# A nanobody against a Dabb family protein

The target was a Dabb family protein from Micrococcales.

Target sequence: MTAVRHTVAFALPHPPDSAEEAAFLADARRLATIPGVEGFVVLRADGGELPLALSMEFADRDAYAAYDADPLHRDFVERRWLPTVTAFQEADFAVVPPPSALG

Starting nanobody, numbered sequentially along the chain: QVQLQESGGGLVQAGGSLRLSCAASGRTFDDYQSGWYRQAPGKERELVATIIEGHPNIYADSVRGRFTIARDNAKNTVYLQMNSLNPEDTAVYYCNAWVSEDGTIVFYAYWGQGTQVTVSS

The two are predicted to dock like this:
């Protein structure tokens, strides 16, 4: 099984550090409570046109699929993501494990 | 640039039907997702229906069974068929689409100007 890192860069119509941005990000952080989500982070870009990102990891594709179908995730998508996000780019990665220290 | 134009709104009696259209212009596009939203006075804009290529359509609970979203790719148009309308459906209806421009993998949201639907008792 290969771990998957799911990252979505995105833009909001709200100014950085605004109350509206903070509320969106607070709702997004609740996604970290969904079973199978590991290493959840909220990020600001160091340049480029998409100033924000969510990134999280799953042990395998089955855990990722369960997250995608989870009611909390679908509620966030329907109630917050779709009405608010102005642009996004999704990137999913298979994790490349480090080489063995003895190998 | 992509422009979205809604049409088909108007005044209708409770129990009646309307069909909204959202025509895209500017370019032929591969949209990731298209949808209809509505906003009543004093309320937040809410999702009504969304269509995603290769996935089941999504409907708000309040409209499930009464509204149907469909896409006609040949006409570059998304439709919302609204049946069994009631006064609580009164709102401005907006369409949107996420469109990838010039072969990029970044999707940008485009919104129409809105069309008024008024359901009288």
């Amino acid at each position: 099984m290969t771990a998957v890192r799911h990252t979505v860069a995105f833009a909001l119509p709200h100014p950085p550090d605004s109350a509206e941005e903070a509320a969106f990000l607070a709702d997004a952080r609740r996604l970290a409570t969904i079973p199978g989500v590991e290493g959840f982070v909220v990020l600001r870009a160091d340049g480029g046109e998409l100033p924000l990102a969510l990134s999280m990891e799953f042990a395998d594709r089955d855990a990722y699929a369960a997250y995608d179908a989870d009611p909390l995730h679908r509620d966030f998508v329907e109630r917050r993501w779709l009405p608010t996000v102005t642009a996004f780019q999704e990137a999913d990665f298979a994790v490349v494990p480090p080489p063995s220290a003895l190998g | 640039q992509v422009q979205l134009q809604e049409s088909g709104g108007g005044l209708v009696q409770a129990g009646g039907s309307l069909r909204l259209s959202c025509a895209a212009s500017g370019r032929t596009f591969d949209d990731y997702q298209s949808g209809w939203y509505r906003q009543a006075p004093g309320k937040e804009r809410e999702l009504v229906a969304t269509i995603i290529e290769g996935h089941p359509n999504i409907y708000a609970d309040s409209v499930r069974g009464r509204f149907t979203i469909a896409r006609d790719n040949a006409k570059n148009t998304v439709y919302l068929q609204m049946n069994s309308l009631n006064p609580e459906d009164t709102a401005v209806y907006y369409c949107n689409a996420w469109v990838s421009e010039d072969g990029t993998i970044v999707f940008y949201a485009y919104w129409g100007q809105g069309t008024q639907v008024t359901v009288s008792s």

All structures and binding effects here came from computation, and none was measured.

## CDR3 and the target's strand

We begin in the nanobody's CDR3 with Val106Tyr, where the valine rested against the target's Leu50 and Gln89. This mutant was expected to reduce affinity sharply. It could not be placed reliably on the target, so its contacts were unknown, but a phenol ring may have been too large for the site.

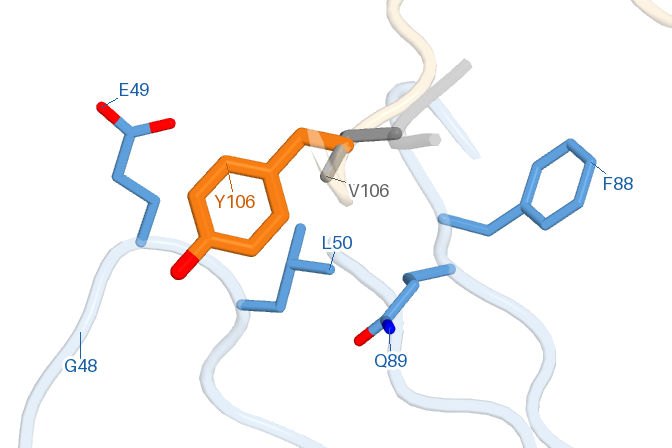
Val106Tyr near target Leu50 and Gln89, with the old side chain in gray, the new one in orange and target residues in blue. Only one of the repeated predictions is pictured each time, with dashes for its possible hydrogen bonds; some don't hold up in repeat predictions, and the text doesn't count them.

Now take Val106Tyr+Phe107Trp. Next to that same valine, Phe107 lay against target Phe88 and shared a backbone hydrogen bond with it. Again a large loss of affinity was expected, and no dependable binding geometry emerged. Since tyrosine alone had done that much, we learned little about tryptophan.

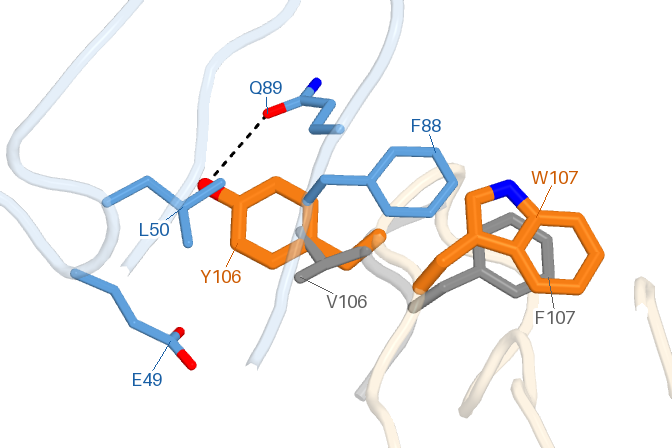
Val106Tyr+Phe107Trp beside target Leu50, Phe88 and Gln89.

Val106Ile added just one carbon to the side chain touching target Leu50 and Gln89. It was expected to enhance affinity, and it became the working design. Isoleucine kept both partners, probably filling the space more snugly while preserving valine's branched shape.

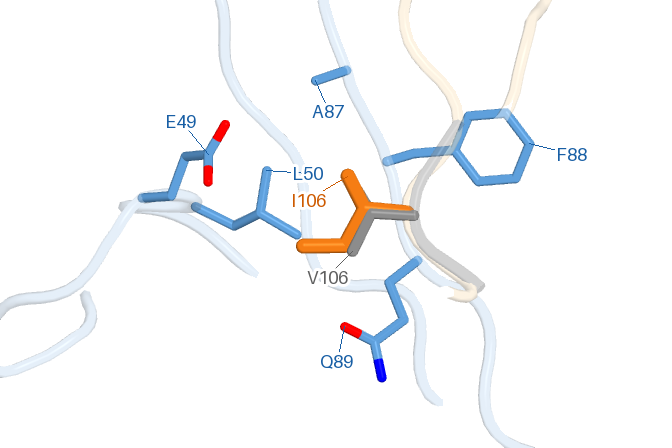
Val106Ile with target Leu50 and Gln89.

Further along CDR3 came Ala109Gly. The alanine leaned on target Thr86, and their backbones were hydrogen bonded. The expected effect was reduced affinity. Glycine kept the bond but lost the packing, although the nanobody's Gln33 gained contact with target Leu82. Removing the methyl group likely left a gap and loosened the backbone.

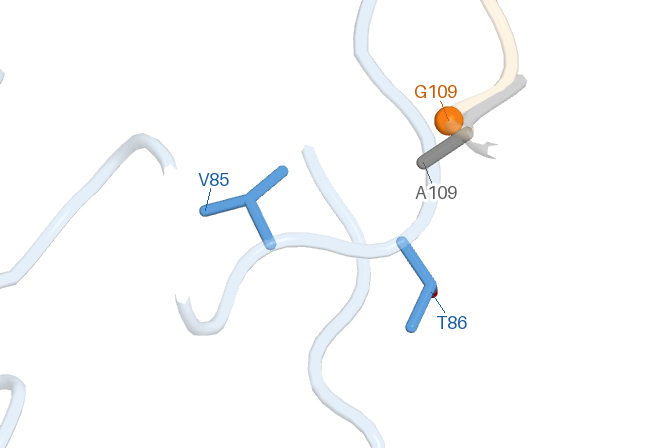
Ala109Gly next to target Val85 and Thr86.

Ile105Leu+Tyr108Arg changed an isoleucine that touched target Gln89, and a tyrosine that hydrogen bonded to target Glu49 and lay against Glu49 and Ala87. Together they were expected to enhance affinity, and both entered the working design. Leucine stayed on Gln89, while arginine formed a salt bridge with Glu49. Pairing opposite charges is an appealing explanation, but neither replacement was tested alone.

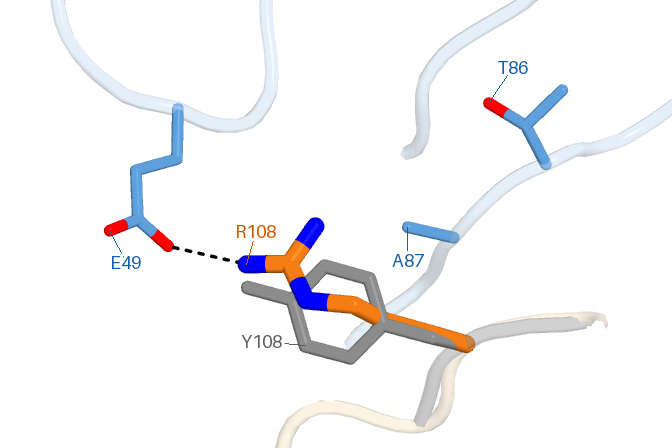
Tyr108Arg with target Glu49, Thr86 and Ala87.

## CDR2 and the strand contacts

Thr50Ile+Leu105Ile brought in CDR2, where the nanobody's Thr50 only grazed target Leu82, and also changed the leucine resting on target Gln89. This pair was expected to reduce affinity. Ile50 made fuller contact with Leu82, and Ile105 still met Gln89, so the contacts offered no explanation.

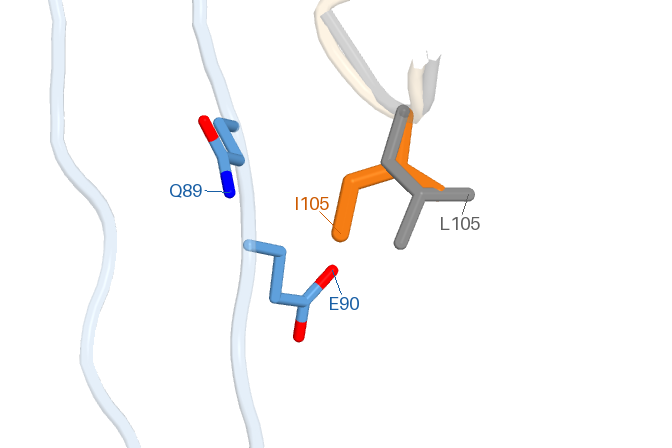
Leu105Ile near target Gln89 and Glu90.

With Ala109His, we return to the alanine that packed and hydrogen bonded with target Thr86. Expected affinity fell steeply. Histidine kept both interactions and added a hydrogen bond to the backbone of target Val85, while the nanobody's Tyr32, Gln33 and Trp98 gained contacts. But in its framework, Tyr37 left target Leu82, and Glu44 lost its salt bridge with target Arg80. The larger ring may have shifted how the whole nanobody sat.

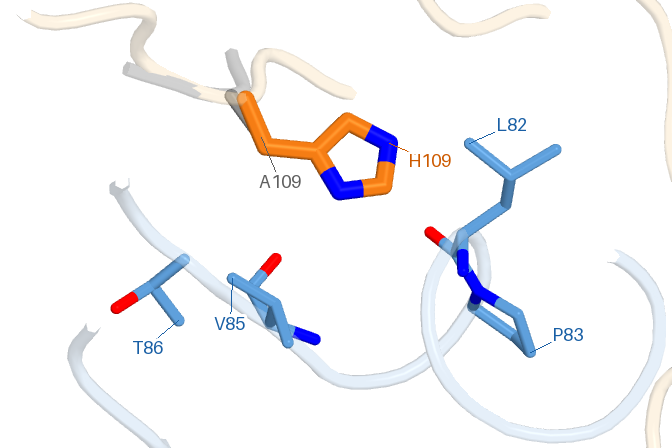
Ala109His among target Leu82, Pro83, Val85 and Thr86.

Phe107Leu+Arg108Met removed the ring lying on target Phe88 and the charge paired with target Glu49. The mutant was expected to reduce affinity. Leucine preserved the packing and backbone bond with Phe88, and both methionine and the nanobody's Trp98 touched target Ala87, but the salt bridge was gone. That loss, or the smaller surface of leucine, could have been responsible.

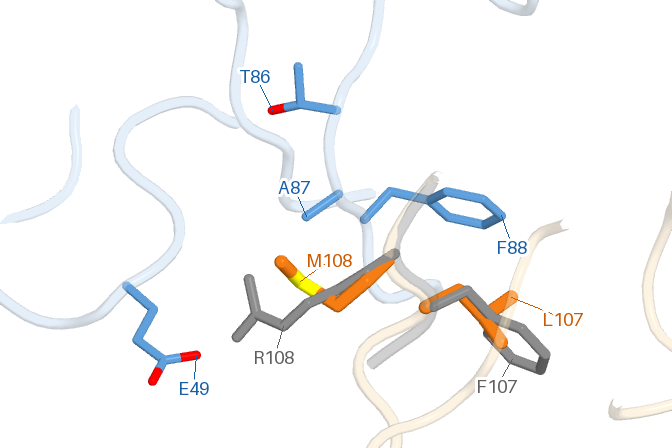
Phe107Leu+Arg108Met facing target Glu49, Ala87 and Phe88.

In Ile106Phe+Arg108Asn, the outgoing isoleucine touched target Gln89 and the arginine bridged to target Glu49. A severe reduction in affinity was expected, with no trustworthy placement on the target. Remember that tyrosine at 106 had behaved similarly. The ring was therefore a suspect, though so was the short, uncharged asparagine.

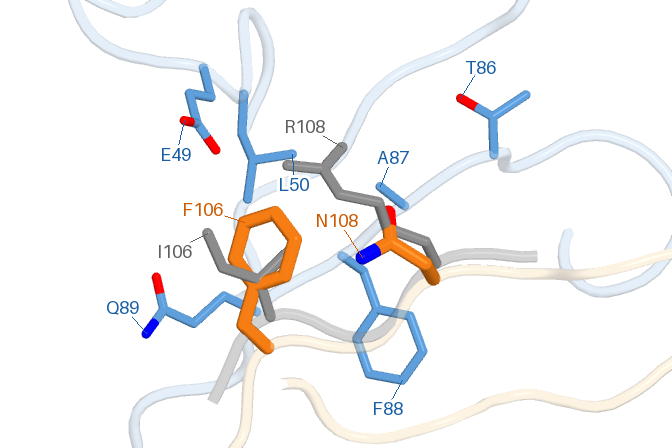
Ile106Phe+Arg108Asn near target Glu49, Leu50 and Gln89.

What about Ala109Pro, at the alanine whose methyl group and backbone both engaged target Thr86? It was expected to reduce affinity. Proline still touched Thr86, but the backbone bond vanished, probably because proline has no amide hydrogen to donate. The nanobody's Tyr37 lost target Leu82 and Pro83, and its Glu44 lost target Arg80. Its His55 gained a hydrogen bond to target Asp68, while its Arg64 approached the like charge of target Arg74.

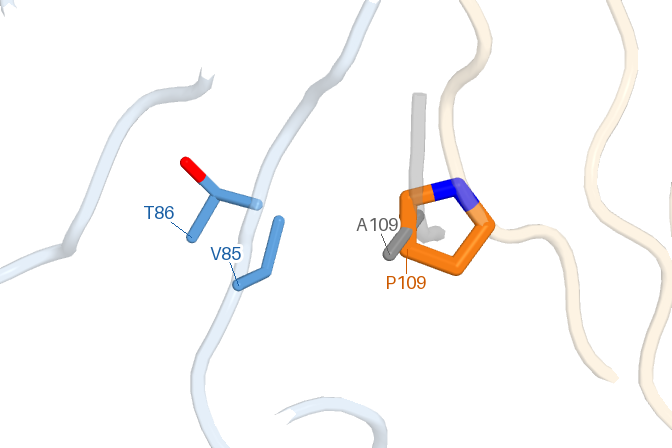
Ala109Pro beside target Val85 and Thr86.

## Around the target's Leu82 and Gln89

Trp98Tyr+Leu105Thr altered two CDR3 residues: the tryptophan spanning target Val85, Thr86 and Phe88, and the leucine on target Gln89. Affinity was expected to stay about the same, and the working design stood. Tyrosine hydrogen bonded to the target backbone at Trp81, Leu82 and Val85, and nestled against Leu82, Val85 and Phe88. Threonine hydrogen bonded to Gln89. The nanobody's Tyr32, Gln33 and Ile52 gained contacts too, but its Tyr37 lost Leu82 and its Glu44 lost target Arg80. Gains and losses may have cancelled.

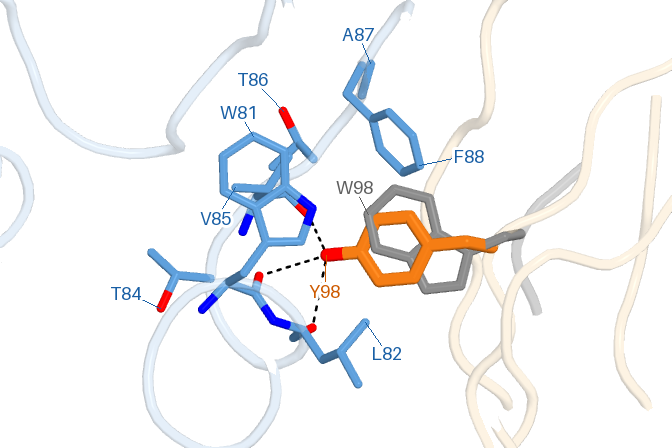
Trp98Tyr with target Trp81, Leu82, Val85 and Phe88.

Leu105Phe put a ring where leucine met target Gln89. It left expected affinity essentially unchanged and was not kept. Phenylalanine merely brushed target Phe88 and Gln89, suggesting that close packing here mattered little.

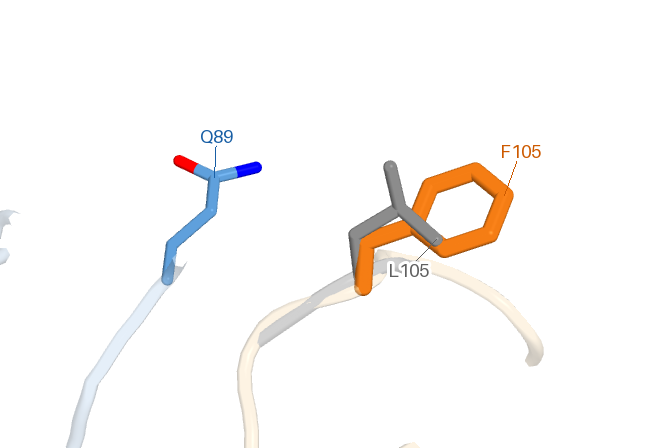
Leu105Phe alongside target Gln89.

Then came Thr50Ser+Leu105Ile, changing the nanobody's threonine at the edge of target Leu82 and its leucine on target Gln89. These replacements were expected to reduce affinity. Serine still skimmed Leu82, and isoleucine held Gln89. The nanobody's Tyr32, Gln33 and Trp98 gained contacts, but its Glu44 parted from target Arg80. Both mutants at position 50 carried Ile105, so the cost could have come from that isoleucine or from giving up Thr50.

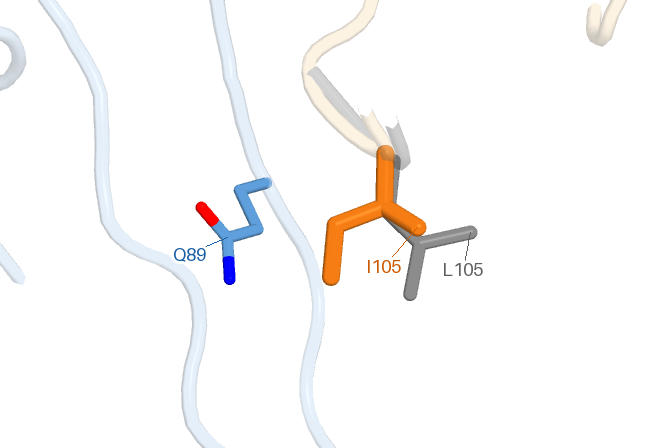
Leu105Ile against target Gln89.

Ile52Phe+Leu105Thr combined a CDR2 position that had no consistent target partner with the leucine touching target Gln89. This mutant was expected to enhance affinity, and it became the working design. Phenylalanine also found no regular partner, while threonine hydrogen bonded to Gln89. A hydroxyl suits a glutamine amide, but Thr105 had already appeared with Tyr98 without a net gain, and an indirect effect of Phe52 remained possible.

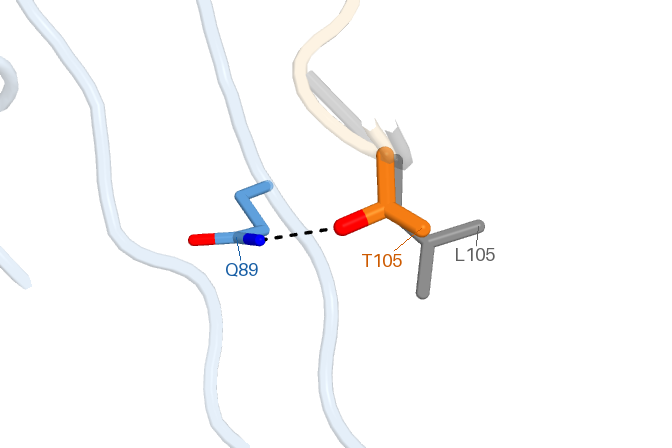
Leu105Thr with target Gln89.

Gln33Ser+Gly54Asn changed a CDR1 glutamine that lightly touched target Leu82 and a CDR2 glycine with no lasting target contact. Here the expectation was reduced affinity. Serine still grazed Leu82, and asparagine engaged nothing consistently. The contacts did not explain the result, although replacing glycine can strain a loop.

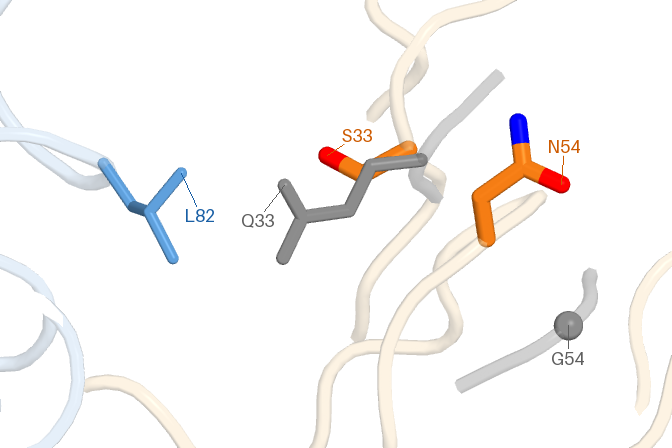
Gln33Ser+Gly54Asn, shown with target Leu82.

## Hydrophobic contacts of CDR3

Consider Trp98Gln+Ile106Thr. The tryptophan covered target Val85 and Phe88, and the isoleucine sat against target Leu50 and Gln89. The pair was expected to reduce affinity greatly. Glutamine touched target Leu82 instead, and threonine only skirted Phe88 and Gln89. These smaller polar side chains probably buried less hydrophobic surface, though their effects could not be separated.

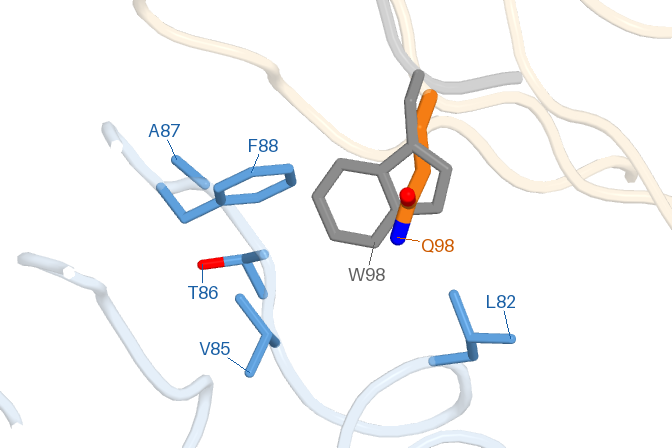
Trp98Gln near target Leu82, Val85 and Phe88.

Ile106Leu moved the branch point of the side chain contacting target Leu50 and Gln89. No real change in affinity was expected, and isoleucine stayed. Leucine kept Leu50 while giving up Gln89, which suggested that an aliphatic group of this size against Leu50 was what counted.

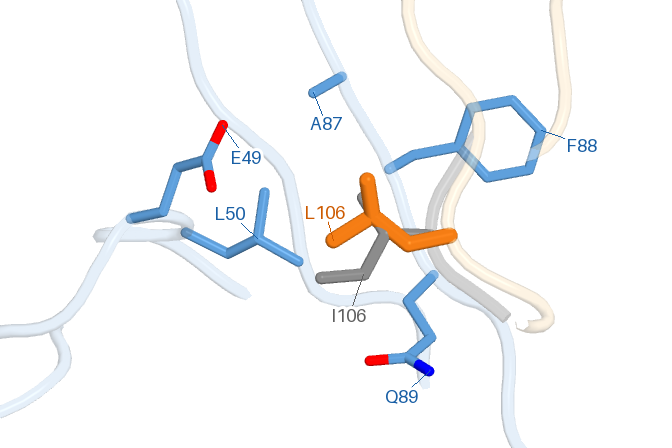
Ile106Leu beside target Leu50 and Gln89.

Trp98Leu+Thr105Trp replaced the ring on target Val85 and Phe88, along with the hydroxyl bonded to target Gln89. A large drop in affinity was expected. Leucine contacted target Leu82 and Phe88, while the new tryptophan scarcely reached Phe88 and Gln89. The nanobody's Tyr37, Leu47 and Ile106 lost target Leu82, Glu78 and Leu50, respectively. Either replacement might have unsettled the interface, but both mutants lacking an aromatic residue at 98 had fared very poorly.

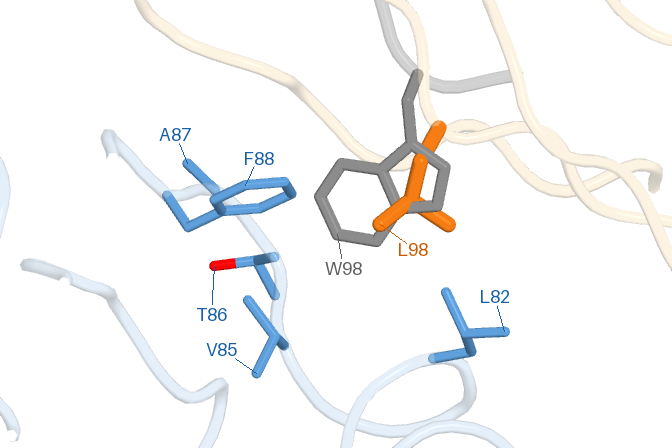
Trp98Leu among target Leu82, Val85 and Phe88.

## The assembled interface

The best design carried Ile52Phe+Ile105Thr+Val106Ile+Tyr108Arg. It was expected to enhance affinity greatly over the starting nanobody, although its modelled interface was only moderately certain.

Final sequence: QVQLQESGGGLVQAGGSLRLSCAASGRTFDDYQSGWYRQAPGKERELVATIFEGHPNIYADSVRGRFTIARDNAKNTVYLQMNSLNPEDTAVYYCNAWVSEDGTTIFRAYWGQGTQVTVSS

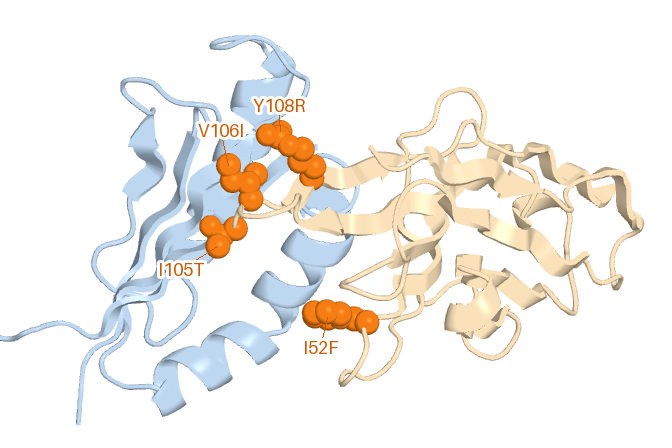
The whole final complex, with the target in pale blue, the nanobody in pale orange and side chains that differ from the start as orange spheres.

So what did this target want? The predictions favored a CDR3 lying along its strand, with backbone hydrogen bonds from the nanobody's Phe107 to target Phe88 and from its Ala109 to target Thr86. Position 109 did best with alanine's small methyl group and available amide hydrogen, and glycine, proline and histidine were all disfavored. Position 106 called for a medium aliphatic side chain, isoleucine or leucine, against target Leu50. Tyrosine was one to avoid there, and probably phenylalanine too.

With less certainty, because the evidence came from paired replacements, the predictions favored an aromatic residue at 98 over target Val85 and Phe88, phenylalanine at 107, and a positive charge at 108 facing target Glu49. Position 105 was more permissive, with threonine offering a hydrogen bond to target Gln89. Phe52 accompanied it without a clear role in contact.

The framework supplied the rest: Tyr37 on target Leu82 and Pro83, Trp111 on Pro83, Glu44 paired with target Arg80, and Leu47 joining CDR2's Ile58 on target Glu78. These positions were never varied, but mutants that gained contacts while losing some of these never came out ahead. The predictions favored refining the CDR3 fit while keeping that framework in place.